Researcher: The target is an N-acetyltransferase from Bacillota, with this sequence: MKNPSVTIGGWKPHSNINTSIEVLNEYIESDERWAVELKDTGKVIGSIRVYPDNNRGKLFAKTINYVLSEDYWGNGYMTEAVKRIIEYLFEELNIDLLSAFHYPNNDQSKKVLEKCGFEYEITIEQGSTRYDGQVFDAVCYSILNSDYFQNKLL

The starting design is a 68-residue minibinder: MFTEPQIDVLETIKILQPDPEDEEFQDLLDEAEAIVDSGGDPDEFIETIDRLNQLLKERGGPSLDDQI

Predicted complex (target, then binder):
Amino acid sequence: MKNPSVTIGGWKPHSNINTSIEVLNEYIESDERWAVELKDTGKVIGSIRVYPDNNRGKLFAKTINYVLSEDYWGNGYMTEAVKRIIEYLFEELNIDLLSAFHYPNNDQSKKVLEKCGFEYEITIEQGSTRYDGQVFDAVCYSILNSDYFQNKLL
Amino acid sequence: MFTEPQIDVLETIKILQPDPEDEEFQDLLDEAEAIVDSGGDPDEFIETIDRLNQLLKERGGPSLDDQI
Repeated sequence: MKNPSVTIGGWKPHSNINTSIEVLNEYIESDERWAVELKDTGKVIGSIRVYPDNNRGKLFAKTINYVLSEDYWGNGYMTEAVKRIIEYLFEELNIDLLSAFHYPNNDQSKKVLEKCGFEYEITIEQGSTRYDGQVFDAVCYSILNSDYFQNKLL
Repeated sequence: MFTEPQIDVLETIKILQPDPEDEEFQDLLDEAEAIVDSGGDPDEFIETIDRLNQLLKERGGPSLDDQI
């Protein structure tokens, strides 16, 4: 990868994560948030959140969501940032599955998810509720641990 | 009790705020937090979030409408 165009505020890339049972349990339940910043100016252009996916039974699963200013769409910024988070989740935390969803007709989110290696999973009718109570279908995607590492070899 | 999506948007707005010296923004953010802390009216919370989102747009930053 060439020099990154964005940084993740509060992010400690390649951190030495202690894998003891106590520390691992903290990461299973963690709810982490980061700013996405332009590298050259430090301007916050978006954010990323990763939190537990409790719909996966015994799996160590996380869900990711994100915001990116419309002014910065189409430049690969969110794809760059999300790939860095995906690397952390699979390579450092060794999660089993990463999920994401978008609302219907969200072509920009679809493109980011596909570029990051997510595969379509299912659309859940009325599966998401927005902060104002509006209900939408949830278009769901995921990455499996085995698929992440297989694709890394390519 | 407030829903997980309502808490999520409040925490997202805190990250998106570009200027900690923006008194109008900070006052509204304090109001939203106070409504949550007191177990107040969810409709007042939603209205306050909508005003915060409008300020984000007016200041040229990322907003909740940019969730992708």

How does it sit?

Modeller: All structures and binding outcomes here are predictions, with no affinity measurements behind them. The binder's first helix lies across target strands. Its Glu4 pairs with the target's Arg49, its Asp8 with Arg33 and Arg49, and its Thr12 hydrogen-bonds to Arg33. Binder Ile15 and Leu16 add nonpolar packing.

The target's loop residue Tyr131 meets Pro5, Gln6 and Val9 from that helix, plus Ile49 and Asp50 from the third. The binder's tail runs alongside target residues 66 to 70.

Researcher: How does E4A affect the thermodynamic favourability of binding?

Modeller: It is predicted to be essentially unaffected, so the starting design stays. Binder Glu4 forms a salt bridge with target Arg49 but also sits near the negative Asp31. Alanine makes no steady contact, so an attraction and a repulsion may be lost together.

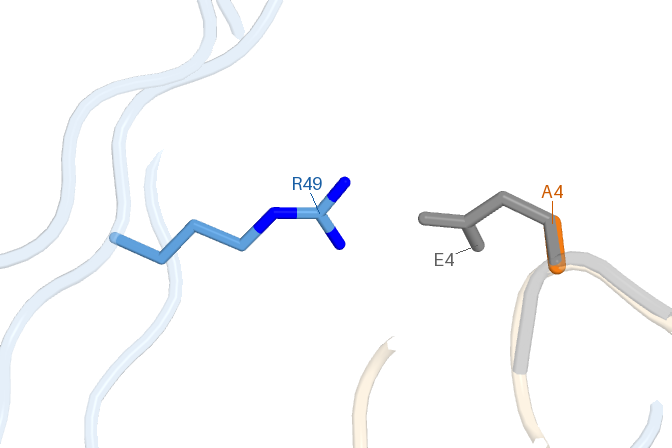
E4A beside Arg49, with the old side chain in gray, the new one in orange and target residues in blue. The close-ups each come from a single predicted structure, whose polar contacts are dashed; the description keeps to bonds found in a majority of the models.

Researcher: Does D66N strengthen binding?

Modeller: Yes, in the prediction, and this mutant becomes the best design so far. In the binder's tail, Asp66 hydrogen-bonds with the backbone of target Leu68 and Glu70, but puts its charge near Glu70's. Neutral asparagine only grazes the target, and binder Ile68 loses some packing. Relief of charge repulsion may outweigh those losses.

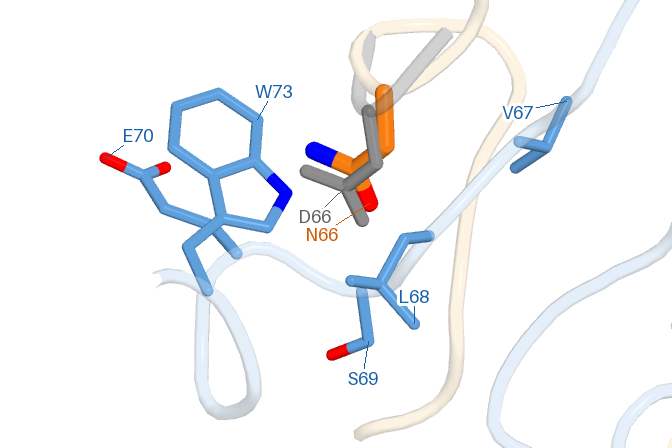
D66N near target Leu68, Ser69, Glu70 and Trp73.

Researcher: Any binding benefit from I7T with D50I?

Modeller: None, the pair is a large predicted liability. Binder Ile7 only brushes target Arg33, and threonine has no steady contact. Isoleucine at 50 packs on target Asp132 but cannot keep the aspartate's hydrogen bond to Tyr131. Binder Asn53 picks up that tyrosine, while Glu4 and Gln6 lose their contacts. Either mutation could be responsible.

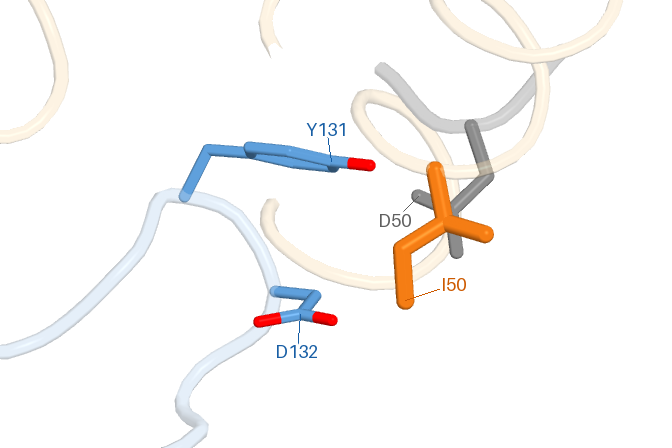
D50I beside target Tyr131 and Asp132.

Researcher: What do E11D and I15L together do to the favourability of binding?

Modeller: It goes down in the model. In the first helix, Asp11 keeps the glutamate's packing on target Arg33 and adds a salt bridge, while Leu15 touches the same residues as isoleucine. These contacts don't explain the decline, though aspartate generally suits a helix less well than glutamate.

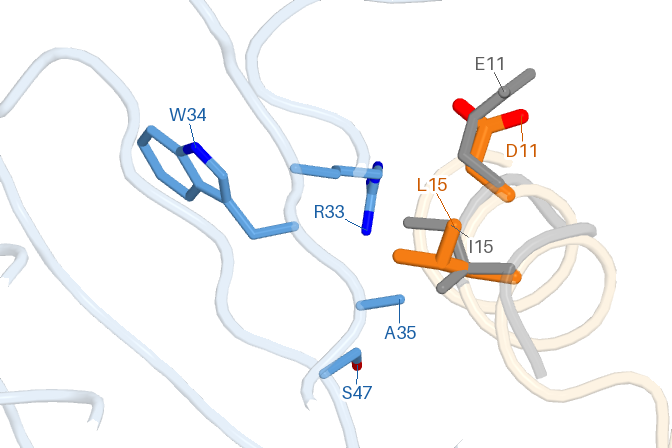
E11D and I15L against target Arg33, Trp34, Ala35 and Ser47.

Researcher: Do Q67M and I68Q strengthen binding?

Modeller: Yes, predicted binding is stronger, and this mutant, which retains D66N, is now the best design so far. Binder Met67 packs on target Val67, as glutamine did. The last residue changes partners: Ile68 lies against target Tyr66, His102 and Ser109, whereas Gln68 packs on Phe101 and Tyr103 and hydrogen-bonds through its backbone to Tyr103 and Asn106. Binder Asp65 also gains a backbone bond to target Arg130. The tail seems better anchored, but neither mutation can take the credit alone.

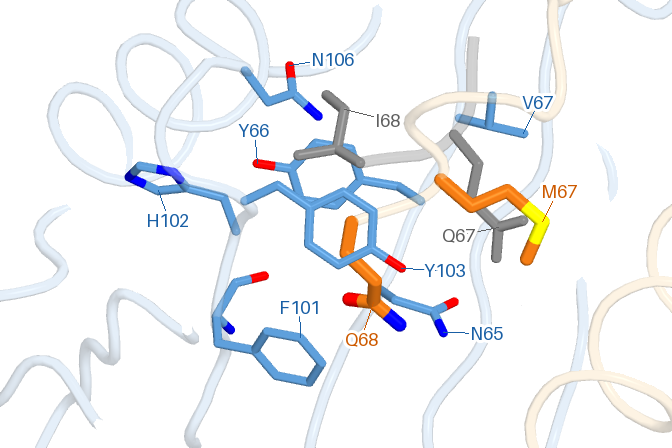
Q67M and I68Q among target Tyr66, Val67, Phe101, Tyr103 and Asn106.

Researcher: Is there any benefit from V9L with E11P?

Modeller: No, predicted binding is far worse, and the mutant has no reliable placement on the target. Binder Val9 normally packs on target Tyr131, and Glu11 on Arg33. Proline lacks the backbone hydrogen a helix needs and may distort the first helix, though the larger leucine could also contribute.

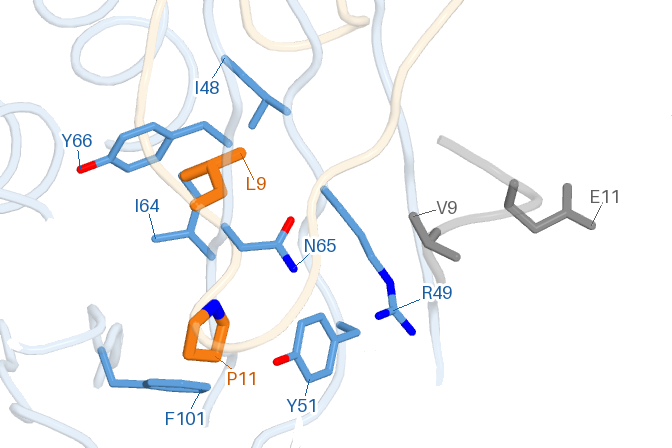
V9L and E11P laid onto the earlier design's pose, with target Arg49, Tyr51, Asn65 and Phe101.

Researcher: How does D50V affect the favourability of binding?

Modeller: It is computed to fall. Valine in the third helix hardly reaches target Tyr131 and cannot make Asp50's hydrogen bond. The tail also rearranges, gaining some contacts while binder Gln68 loses its backbone bonds. This single mutation suggests that the tyrosine prefers a polar partner here, which fits the earlier mutant containing D50I.

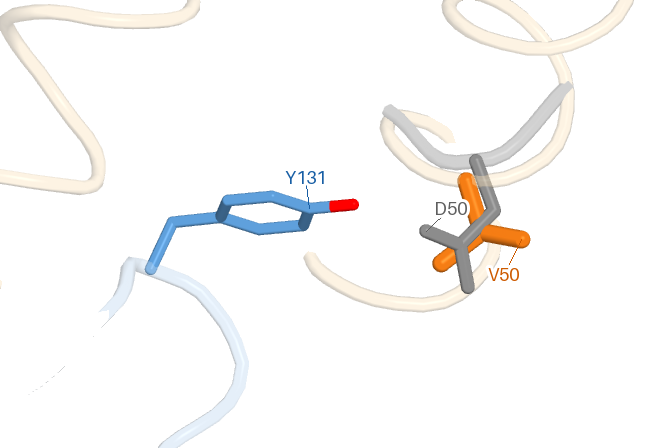
D50V beside target Tyr131.

Researcher: Does I46V tighten binding?

Modeller: No, modelled binding stays about the same, so Ile46 remains. It packs on target Asp132 from the third helix, and valine keeps that contact while also touching Tyr131. The extra carbon of isoleucine appears dispensable.

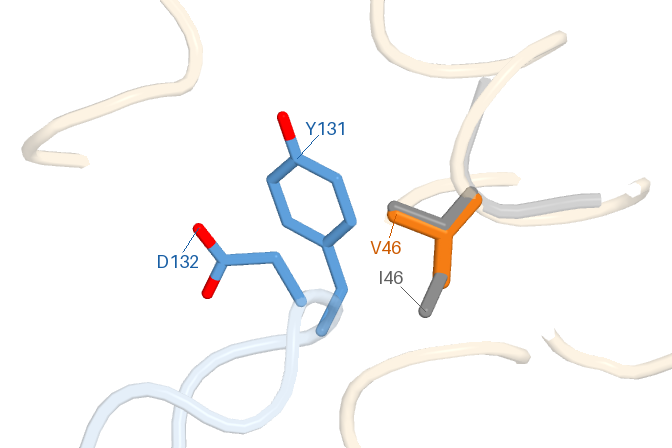
I46V beside target Tyr131 and Asp132.

Researcher: Any benefit from D8W with E11Q?

Modeller: None, they carry a heavy predicted cost. Binder Asp8 bridges target Arg33 and Arg49 and hydrogen-bonds to Asn65. Tryptophan replaces this network with packing on Arg49 and Tyr51. Gln11 still packs on Arg33 and adds a hydrogen bond, but binder Thr12 loses its own. Removing two negative charges beside the arginines probably hurts, though the shares can't be separated.

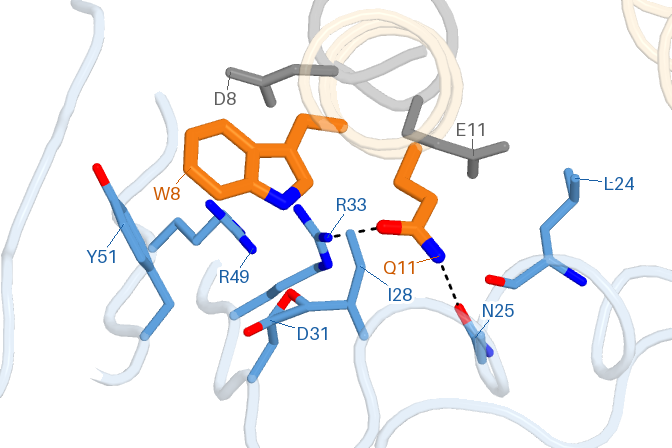
D8W and E11Q near target Arg33, Arg49 and Tyr51.

Researcher: How does the favourability of binding respond to E4D?

Modeller: It hardly moves in the prediction, and Glu4 stays. The shorter aspartate still forms the salt bridge with target Arg49. Since alanine was tolerated too, this binder position looks permissive.

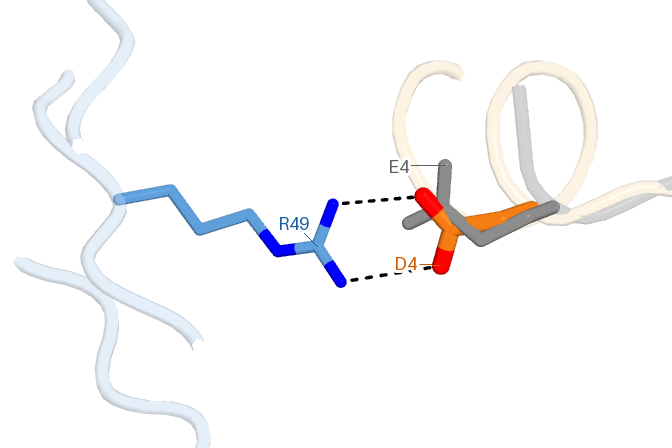
E4D beside target Arg49.

Researcher: Do P5G and L64K strengthen binding?

Modeller: No, it is expected to be much weaker. Binder Pro5 and its glycine replacement both just skim target Tyr131, while Lys64 packs on it more than leucine does. In the tail, Asp65 swaps its backbone bond to target Arg130 for a salt bridge, and Asn66 loses its backbone bond to target Asn106. A looser first helix, a displaced tail or both could be the cause.

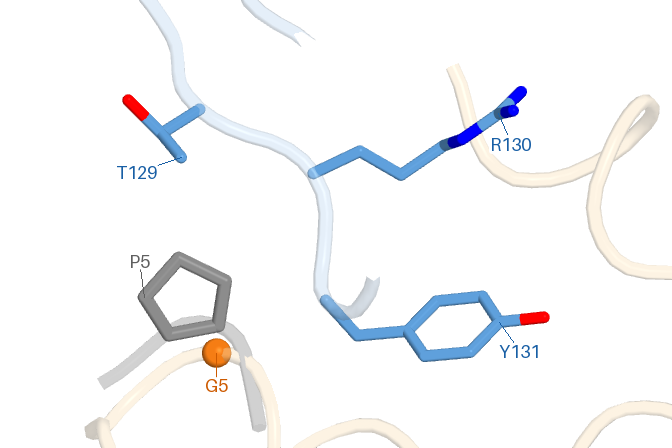
P5G near target Thr129, Arg130 and Tyr131.

Researcher: Does binding gain anything from Q6L with I49K?

Modeller: No, the model shows a large loss. Leu6 still packs on target Tyr131 but cannot make glutamine's hydrogen bond to its backbone. Lys49 keeps isoleucine's contact with the tyrosine and adds a hydrogen bond, yet binder Asp50 loses its bond there, and the tail loses bonds to target Tyr103 and Asn106. The arrangement of polar and nonpolar groups around Tyr131 seems to matter.

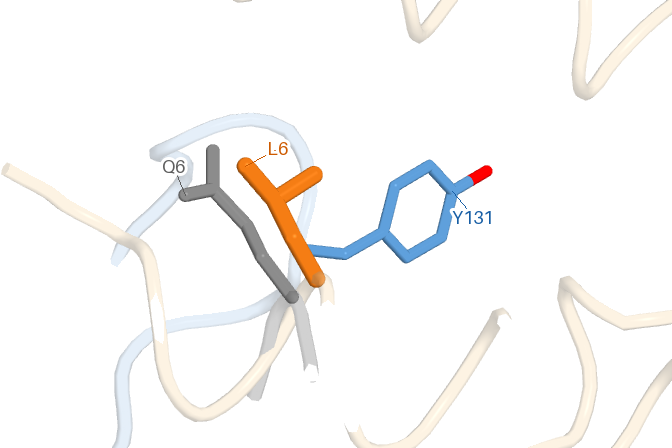
Q6L beside target Tyr131.

Researcher: What happens to the favourability of binding with E4G and L16G?

Modeller: It drops sharply in the prediction, leaving no trustworthy bound structure. Glycines remove the side chains that meet target Arg49 and Gly46, and may loosen the first helix at both ends. Position 4's earlier tolerance points toward binder Leu16, but glycine at 4 could do harm that alanine doesn't.

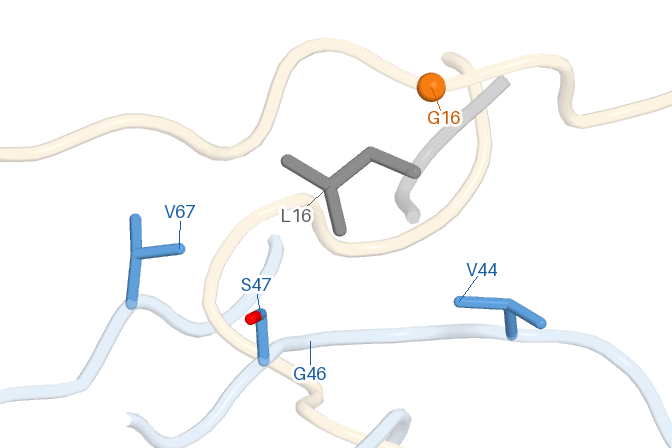
L16G laid onto the earlier design's pose, near target Val44, Gly46, Ser47 and Val67.

Researcher: Does I46F make binding stronger?

Modeller: No, predicted binding gets weaker. Phenylalanine still packs on target Asp132, but binder Asp50 loses its hydrogen bond to Tyr131, and Asp65 its backbone bond to Arg130. With valine tolerated here, the ring may be too bulky to sit against this target loop without shifting its neighbours.

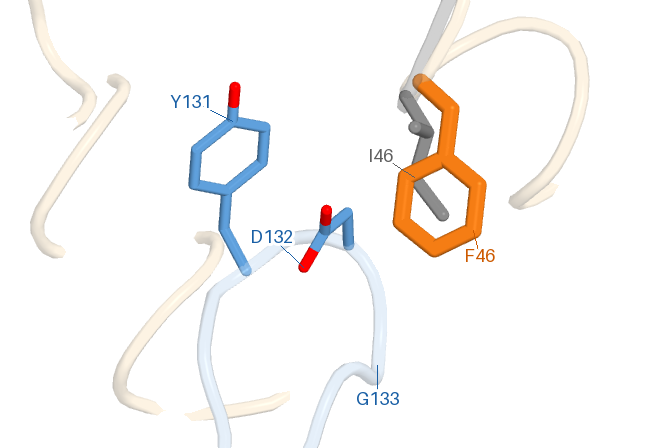
I46F beside target Tyr131, Asp132 and Gly133.

Researcher: Any binding benefit from Q26R?

Modeller: No predicted benefit and no harm, so it isn't kept. The position lies in the binder's second helix, where neither glutamine nor arginine makes steady contact with the target.

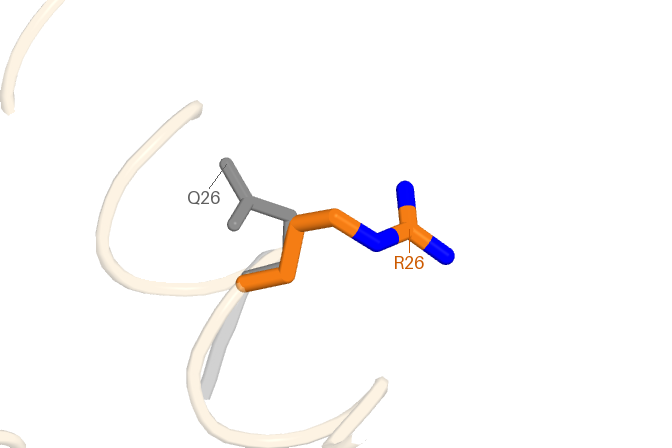
Q26R, with no target residue close enough to be drawn.

Researcher: How does I15L alone affect the favourability of binding?

Modeller: It is predicted to be about unchanged, and Ile15 stays. Leucine keeps the packing on target Arg33 and Trp34, losing only Ala35. That makes E11D the likelier cause of the earlier pair's decline, although the binder's tail was different then.

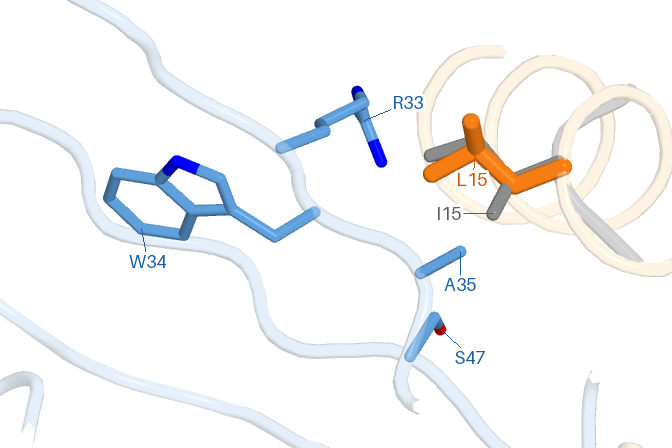
I15L against target Arg33, Trp34, Ala35 and Ser47.

Researcher: Does L64Y strengthen binding?

Modeller: No, it weakens in the model. Tyrosine packs on target Tyr131, which binder Leu64 scarcely touches. But Asp65 and Asn66 in the tail lose their backbone bonds to target Arg130 and Asn106, despite a new salt bridge from Asp65. The mutant containing L64K loses the same bonds, so extra contact here may pull the tail out of place.

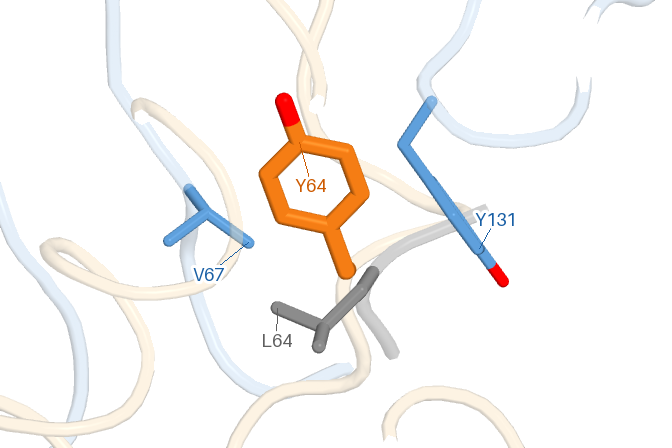
L64Y near target Val67 and Tyr131.

Researcher: Is there a benefit from M1P with P42V?

Modeller: Neither benefit nor harm is predicted, and they aren't carried forward. The positions lie at the binder's amino terminus and in its third helix, and neither holds a contact with the target before or after.

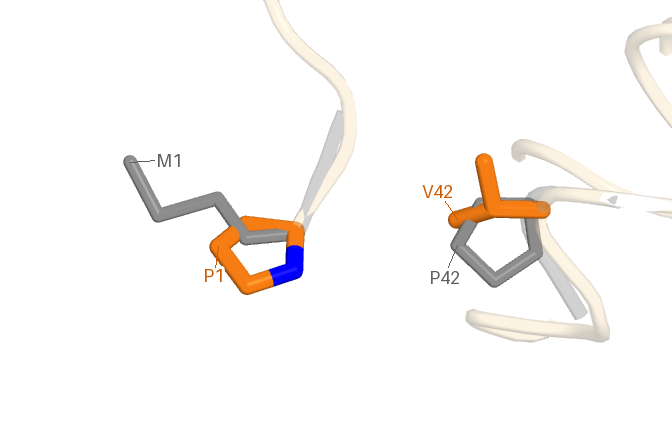
M1P and P42V, with no target residue near enough to be drawn.

Researcher: Which design is best overall?

Modeller: The one carrying D66N, Q67M and I68Q, predicted to bind far better than the start, with a confidently modelled interface. Its sequence is: MFTEPQIDVLETIKILQPDPEDEEFQDLLDEAEAIVDSGGDPDEFIETIDRLNQLLKERGGPSLDNMQ

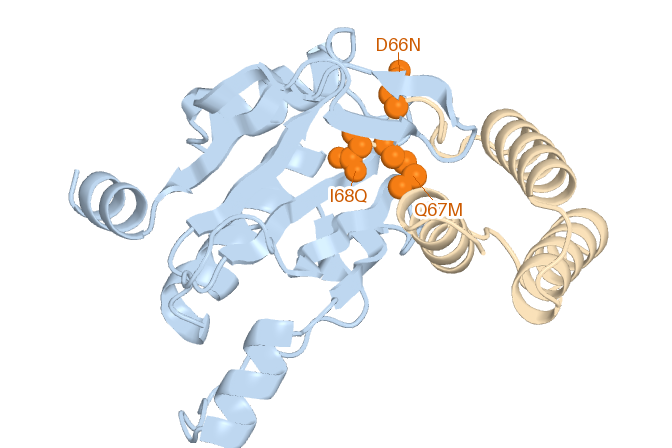
The final complex, with the target pale blue, the binder pale orange and side chains that differ from the start as orange spheres.

Researcher: So what does this target want from a binder?

Modeller: The predictions favor an intact first helix, with acidic Asp8 facing target Arg33 and Arg49, supported by Glu11 and Thr12, and nonpolar side chains at 15 and 16. Around target Tyr131 they favor hydrogen bonds from binder Gln6 and Asp50, nonpolar packing from Val9 and Ile49, and a modest branched residue at 46. Much of this rests on paired mutations, so individual roles are less certain.

In the binder's tail, they favor neutral Asn66 and the Met67 and Gln68 pair, with backbone bonds to target Tyr103, Asn106 and Arg130. They disfavor nonpolar residues at binder position 50, aromatic rings at 46 or 64, and probably new glycines or prolines in the first helix. Added contacts tend not to pay when they cost existing hydrogen bonds.